# Mutating a minibinder against Ferredoxin II

The target was Ferredoxin II, a member of a family of iron-sulfur electron carriers. Its binding site consisted mostly of a long loop, bordered by residues from helices and a strand.

Target sequence, possibly a single domain of the protein: MPTSLPTLVERLDRLLPQTQCGQCGFDGCRPYAQAMAEGKATIDHCPPGGDAGARALAQVLQVPARPYDRSRGTHLPPQVAWIVEADCIGCTKCIQACPVDAIVGGAKHMHTVIAPLCTGCELCVPACPVDCIELRVVG

Starting binder, 86 residues: SNHMSAKEDVRIERRIMKKLSRIAMRAIRQGNKEVLKALINVMDRQLNEFSKRIEKEHDKDAIKEMKRFLREELKEVKMFKKALNQ

Binder helix 1 lay along the target loop from Asp101 to His109, while helix 2 covered the target from Met110 to Pro116. All structures, and every call on whether binding rose, fell or held, were computed rather than measured. Each variant was made from the best design so far, called the reference, and compared with it.

## Helix 1 at target Gly106 and His109

Variant 1 combined I12K and E49Q. In the starting binder, Ile12 rested against target Gly106 and His109, and Glu49 against target Met110. The predicted binding verdict was a large worsening. The binder could not be placed reliably, so there were no new contacts to read. A charge at position 12 may have disturbed close packing against the loop, but the two mutations were not separated.

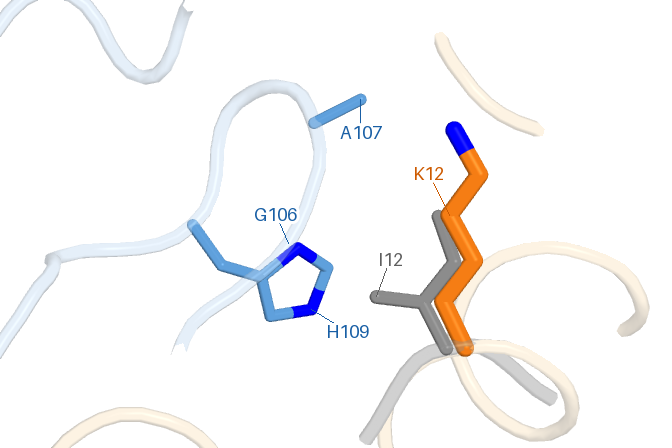
Binder mutation I12K near target Gly106, Ala107 and His109, with the old side chain in gray, the new one in orange and target residues in blue. In every panel, a dashed line is a polar contact in that particular model; a bond that most other predictions lack is treated as absent in the text.

Variant 2 carried I12M, Q46E and R53H. Besides Ile12, this replaced two binder residues that hydrogen-bonded to the target backbone: Gln46 at Met110, which it also lay against, and Arg53 at Lys108. Arg53 touched target His109 as well. Adding these mutations was expected to make binding weaker. No dependable pose emerged, so loss of the backbone bonds was only a possible cause.

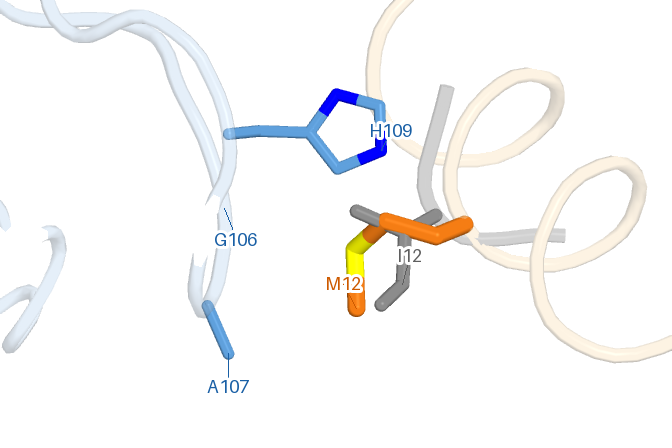
Binder mutation I12M beside target Gly106, Ala107 and His109.

Variant 3 made I12L alone, changing the side chain that met target Gly106 and His109. Judged against the reference, its predicted hold on the target was looser, and its placement was uncertain. Leucine matches isoleucine in size and is similarly hydrophobic, but branches one carbon farther from the backbone, which suggested that shape mattered here.

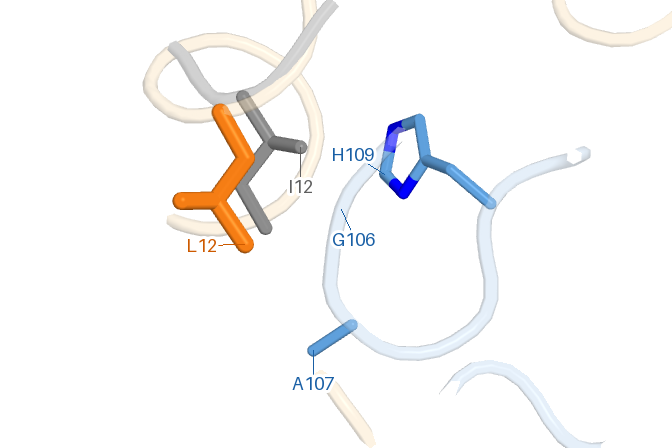
Binder mutation I12L with target Gly106, Ala107 and His109.

Variant 4 introduced E13M where binder Glu13 had hydrogen-bonded to target His109. Predicted affinity went up, and this variant became the reference. Met13 packed against that same histidine. A flexible, nonpolar side chain may have suited the ring better than a carboxylate, which is costly to remove from water.

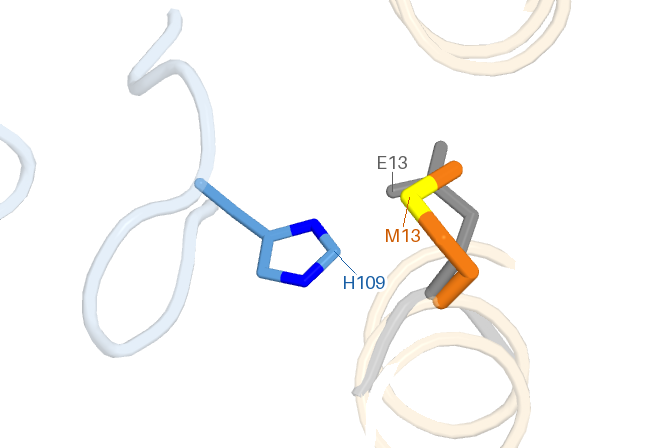
Binder mutation E13M at target His109, with the old binder laid onto the new pose.

## Helix 2 and the polar contacts of both helices

Variant 5 made A38I, V42R and E49D along binder helix 2, where Ala38 had touched target Pro116, Val42 target Thr112, and Glu49 target Met110. The computed outcome for binding was a steep decline, without a trustworthy pose. Larger side chains at 38 and 42 might have held the helix off the target, though no single mutation could be blamed.

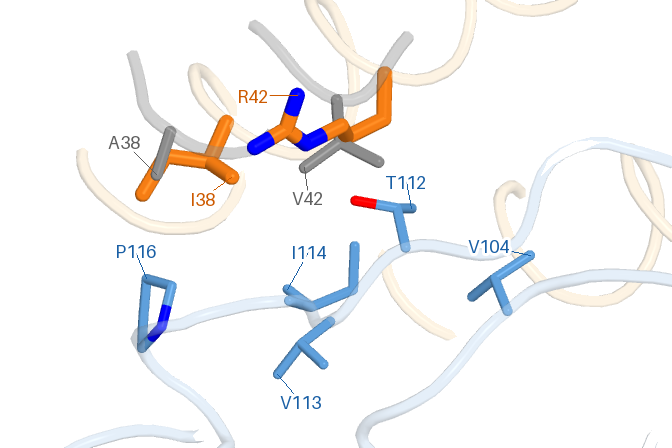
Binder mutations V42R and A38I near target Thr112, Ile114 and Pro116.

Variant 6 paired K19S with Q46M. Binder Lys19 had formed a salt bridge with target Asp101, hydrogen-bonded to the backbone of Asp101 and Ile103, and leaned on Val104. In the reference, binder Gln46 bonded to target Thr112 as well as to the Met110 backbone. The modelled verdict was that binding worsened greatly. Ser19 made no lasting contact, and Met46 touched target Val104 and Met110 without hydrogen bonds. Packing shifted elsewhere too, but apparently nothing compensated for losing polar anchors on both helices.

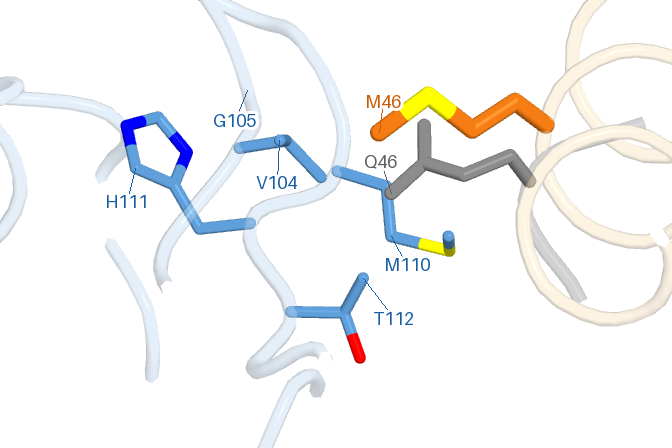
Binder mutation Q46M among target Val104, Met110 and Thr112.

Variant 7 replaced the same two hydrogen-bonding residues through K19D and Q46L. Adding this pair was predicted to make binding much weaker. The binder shifted on the target, Asp19 found no stable partner, and Leu46 kept only a nonpolar contact with target Met110. The missing polar bonds were again a likely cause, and Asp19 may also have been repelled by target Asp101.

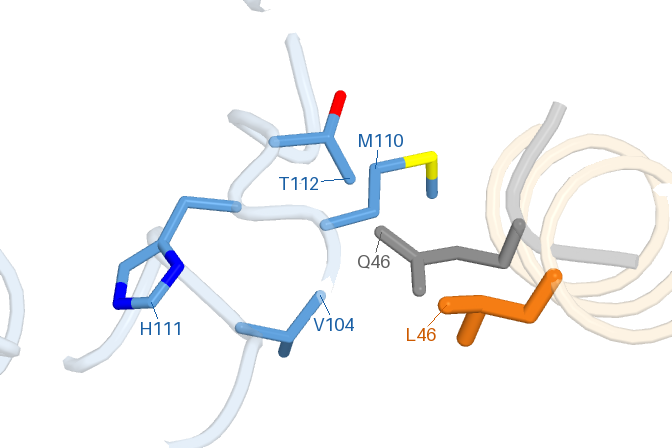
Binder mutation Q46L near target Val104, Met110 and Thr112.

Variant 8 combined D9T and Q46T. Binder Asp9 had lain against target His109, while Gln46 linked target Met110 and Thr112. Relative to the reference, the modelled hold was far looser, and the complex was too uncertain to inspect. Threonine may have been too short to make the bonds of Gln46, although D9T could also have contributed.

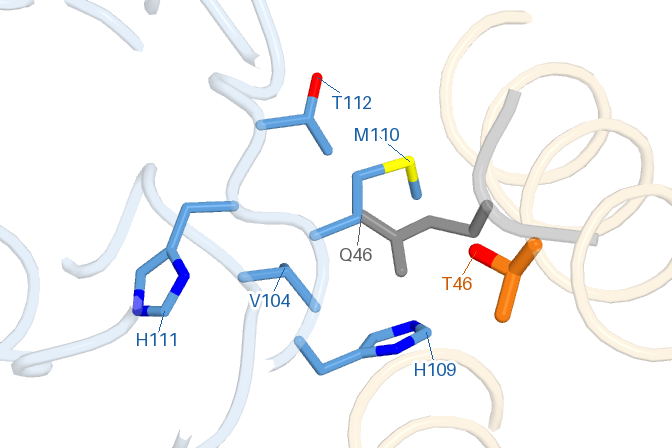
Binder mutation Q46T with target His109, Met110 and Thr112.

Variant 9 carried K19Y and R45H. Binder Lys19 had paired with target Asp101, and Arg45 had paired with target Glu85 while touching Trp82. Predicted affinity went down sharply, and no reliable binding geometry was found. Tyrosine is neutral and histidine usually is, so both salt bridges were probably forfeited.

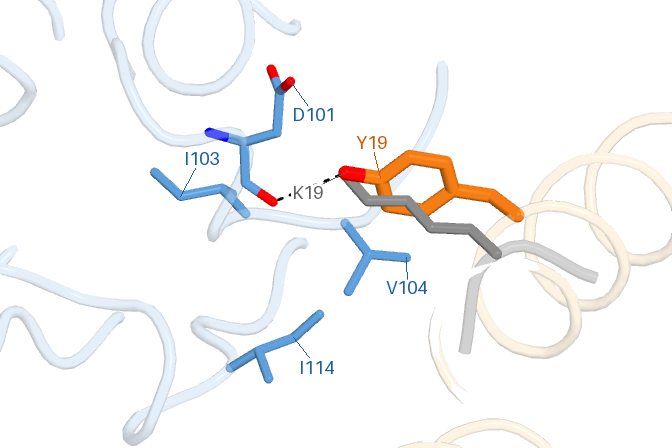
Binder mutation K19Y beside target Asp101, Ile103 and Val104.

## Contacts around target His109 and Met110

Variant 10 brought together I12V, L39A and Q46H. Binder Ile12 had touched target His109, Leu39 had touched target Ile114, and Gln46 had bonded to target Met110 and Thr112. The computed outcome was an improvement in binding, and all three mutations joined E13M in the reference.

Val12 fitted against target Gly106 and His109. His46 gave up the backbone bond but still lay on target Met110 and hydrogen-bonded to Thr112. Ala39 fell out of regular contact and binder Lys19 lost its bond to the target Asp101 backbone, while binder Ile23, Glu34 and Val35 gained contacts with target Ile114, Pro116 and Leu117, respectively. The smaller side chains may have let the helices settle differently, but the gain could be assigned only to the set.

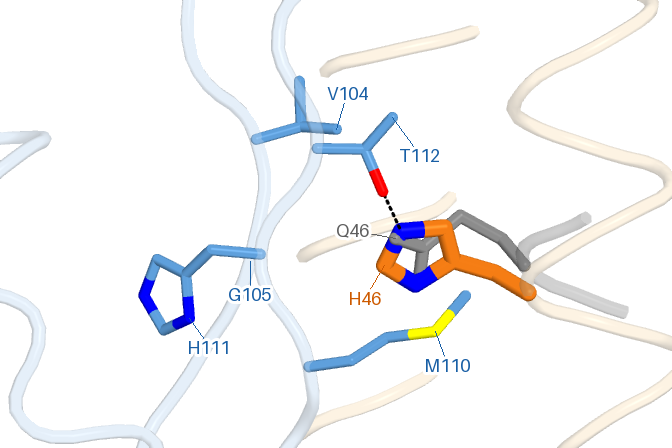
Binder mutation Q46H among target Val104, Met110 and Thr112.

Variant 11 made E49D and E57Q. Binder Glu49 had rested on target Met110, whereas Glu57, in a binder loop, had no consistent contact. The predicted verdict was improved binding, and both mutations were carried forward. Asp49 still touched Met110, and Gln57 stayed off the target. Elsewhere, binder Asp9 gained a hydrogen bond to target His109, and Arg53 regained its contacts with that histidine and the target Lys108 backbone.

The mutated residues' own contacts did not explain the gain, though a shorter side chain at 49 might have made room for Arg53, one helical turn away. The result also suggested that E49D had not been the main problem in variant 5.

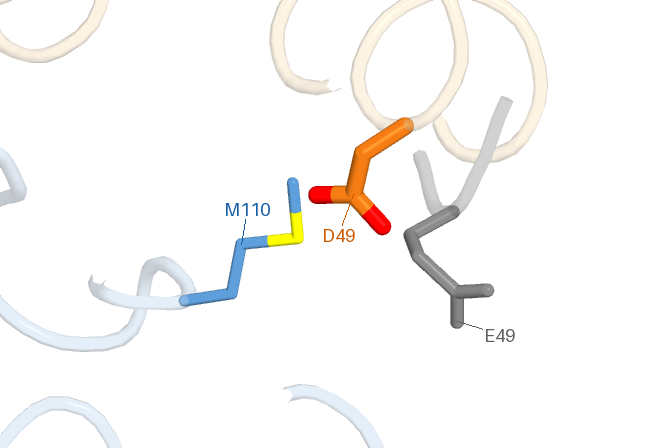
Binder mutation E49D next to target Met110.

Variant 12 carried D9E, V12E and M13L. All three old binder residues had met target His109, Asp9 through a hydrogen bond, and Val12 had also touched target Gly106. Adding these mutations was expected to weaken binding. Glu9 only grazed His109, and Leu13 had no persistent contact. Glu12 lay against target Ala107 and His109 and bonded to the Ala107 backbone, while binder His46 lost its bond to target Thr112. The new backbone bond seemingly did not offset these losses.

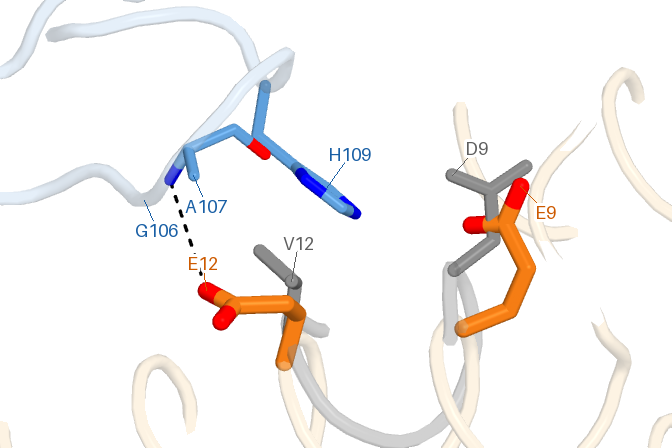
Binder mutations V12E and D9E near target Gly106, Ala107 and His109.

Variant 13 made D9L alone, replacing the aspartate that hydrogen-bonded to target His109. Against the reference, its computed hold was looser. Leu9 scarcely reached the histidine, and binder Arg53 lost its contacts with target Lys108 and His109. Although binder His46 picked up a bond to His109, the result suggested that the short, polar Asp9 helped organize this part of the interface.

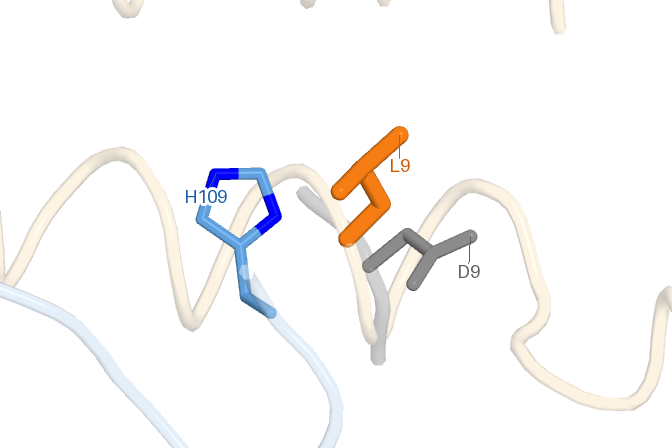
Binder mutation D9L at target His109.

## Packing along the target loop from Val104 to Thr112

Variant 14 paired I16A with R45L. Binder Ile16 had covered target Gly105 and His109, and Arg45 had formed the salt bridge to target Glu85. Predicted affinity stayed about the same, and the reference was kept. Ala16 just brushed target Val104 and Gly105, while Leu45 settled on target Met110. Binder Lys19 and His46 added packing against target Asp101 and Val104, respectively. Either the old contacts contributed little or the new ones balanced their loss.

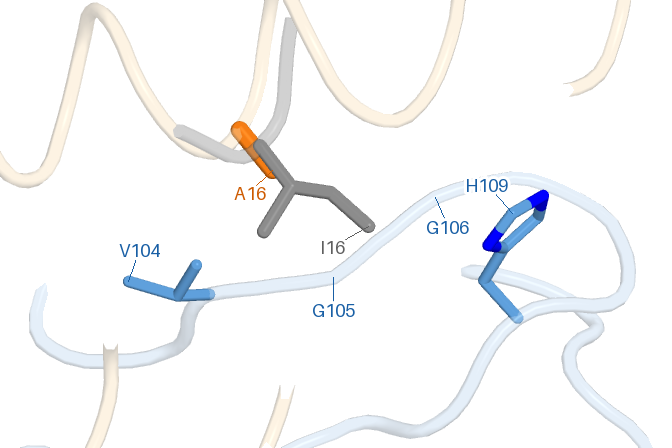
Binder mutation I16A with target Val104, Gly105 and His109.

Variant 15 combined N2H and H46N. Asn2, near the binder's N-terminus, had touched target Lys108, and His46 had engaged target Met110 and Thr112. The modelled outcome for binding was a decline. His2 kept the Lys108 contact, and Asn46 still touched Met110 but made no hydrogen bond to Thr112. That pointed to the shorter reach of asparagine at 46, although the mutation was not tested alone.

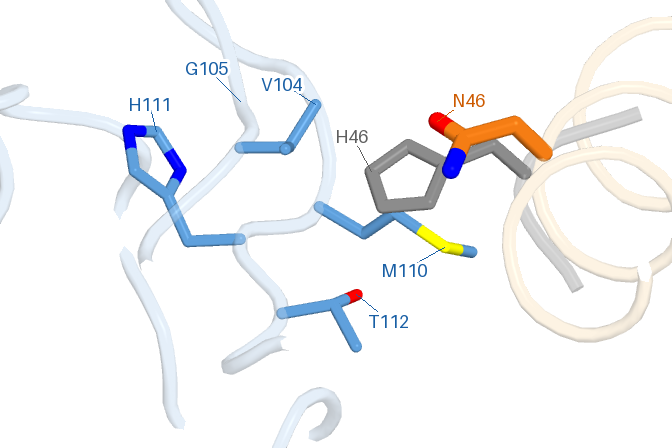
Binder mutation H46N near target Val104, Met110 and Thr112.

Variant 16 made V12K and V42T. Binder Val12 had sat against target Gly106 and His109, and Val42 against target Thr112. The verdict from prediction was worsened binding. Lys12 kept the His109 contact and bonded to the target Ala107 backbone but left Gly106, while Thr42 made only glancing contact with target Thr112 and Ile114. Both mutations traded close nonpolar packing for polarity, and either could have been costly.

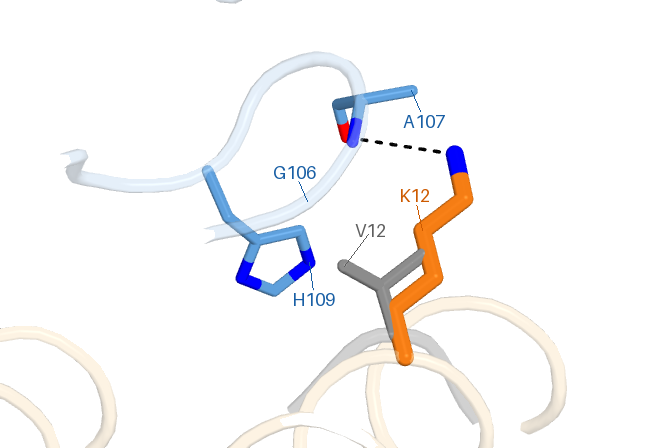
Binder mutation V12K beside target Gly106, Ala107 and His109.

Variant 17 introduced V12F, putting an aromatic ring where valine had met target Gly106 and His109. Adding it was predicted to make binding weaker. Phe12 lay against target Ala107 and His109 and no longer touched Gly106, while binder Met4 gained a contact with His109. The ring was probably too large to sit close to the glycine.

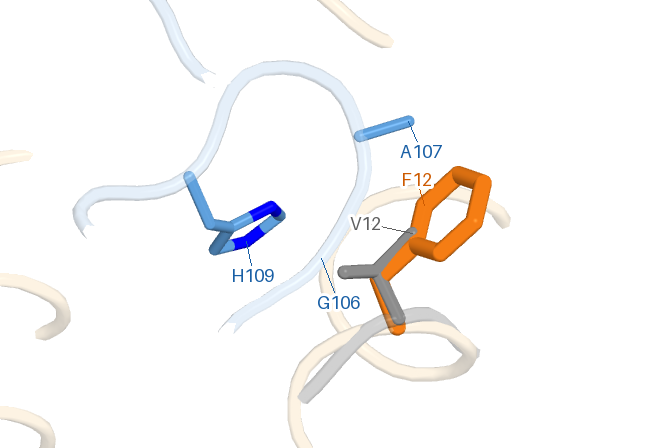
Binder mutation V12F with target Gly106, Ala107 and His109.

Variant 18 made V12L at the same contact with target Gly106 and His109. Compared with the reference, its expected hold was looser. Like phenylalanine, Leu12 kept His109 but exchanged Gly106 for target Ala107. Leucine had now fared worse than both isoleucine and valine, which suggested that branching at the beta carbon, next to the backbone, best fitted this stretch of the loop.

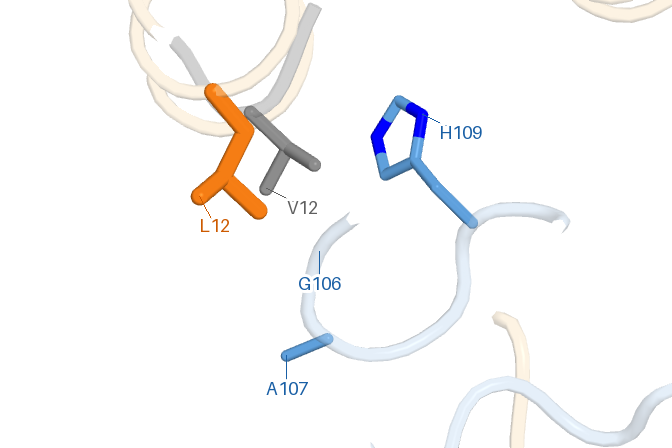
Binder mutation V12L near target Gly106, Ala107 and His109.

## The interface as a whole

The best design was variant 11, which carried I12V, E13M, L39A, Q46H, E49D and E57Q. It was predicted to bind far better than the starting binder, and its interface was modelled with confidence.

Final binder sequence: SNHMSAKEDVRVMRRIMKKLSRIAMRAIRQGNKEVLKAAINVMDRHLNDFSKRIEKQHDKDAIKEMKRFLREELKEVKMFKKALNQ

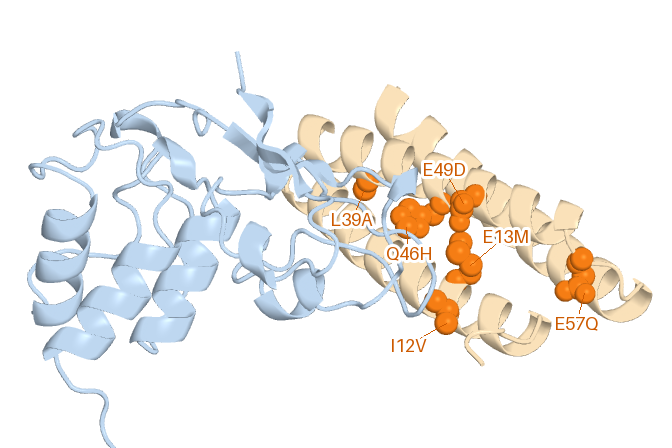
The whole final complex, with the target in pale blue, the binder in pale orange and side chains that differ from the start as orange spheres.

The predictions favored a binder that surrounded target His109, with a hydrogen-bonding aspartate at 9, a compact beta-branched residue at 12, methionine at 13, and Arg53 reaching the target Lys108 backbone. They also favored lysine at 19, facing target Asp101, and a residue at 46 able to lie on target Met110 while bonding to Thr112, as histidine and glutamine did. The evidence for 19, 46 and 53 came only from combined mutations, as did that for aspartate at 49. Nonpolar binder residues at 23, 35, 38 and 42 covered the target from Thr112 to Leu117, while Ile16 and Arg45 could be replaced together with little predicted effect.

The changes to avoid, on these predictions, were long, charged or aromatic side chains at 12 and leucine at 9 or 12. With less certainty about individual causes, the same applied to losing the positive charge at 19, losing hydrogen bonding at 46, and adding bulk at 38 or bulk or polarity at 42.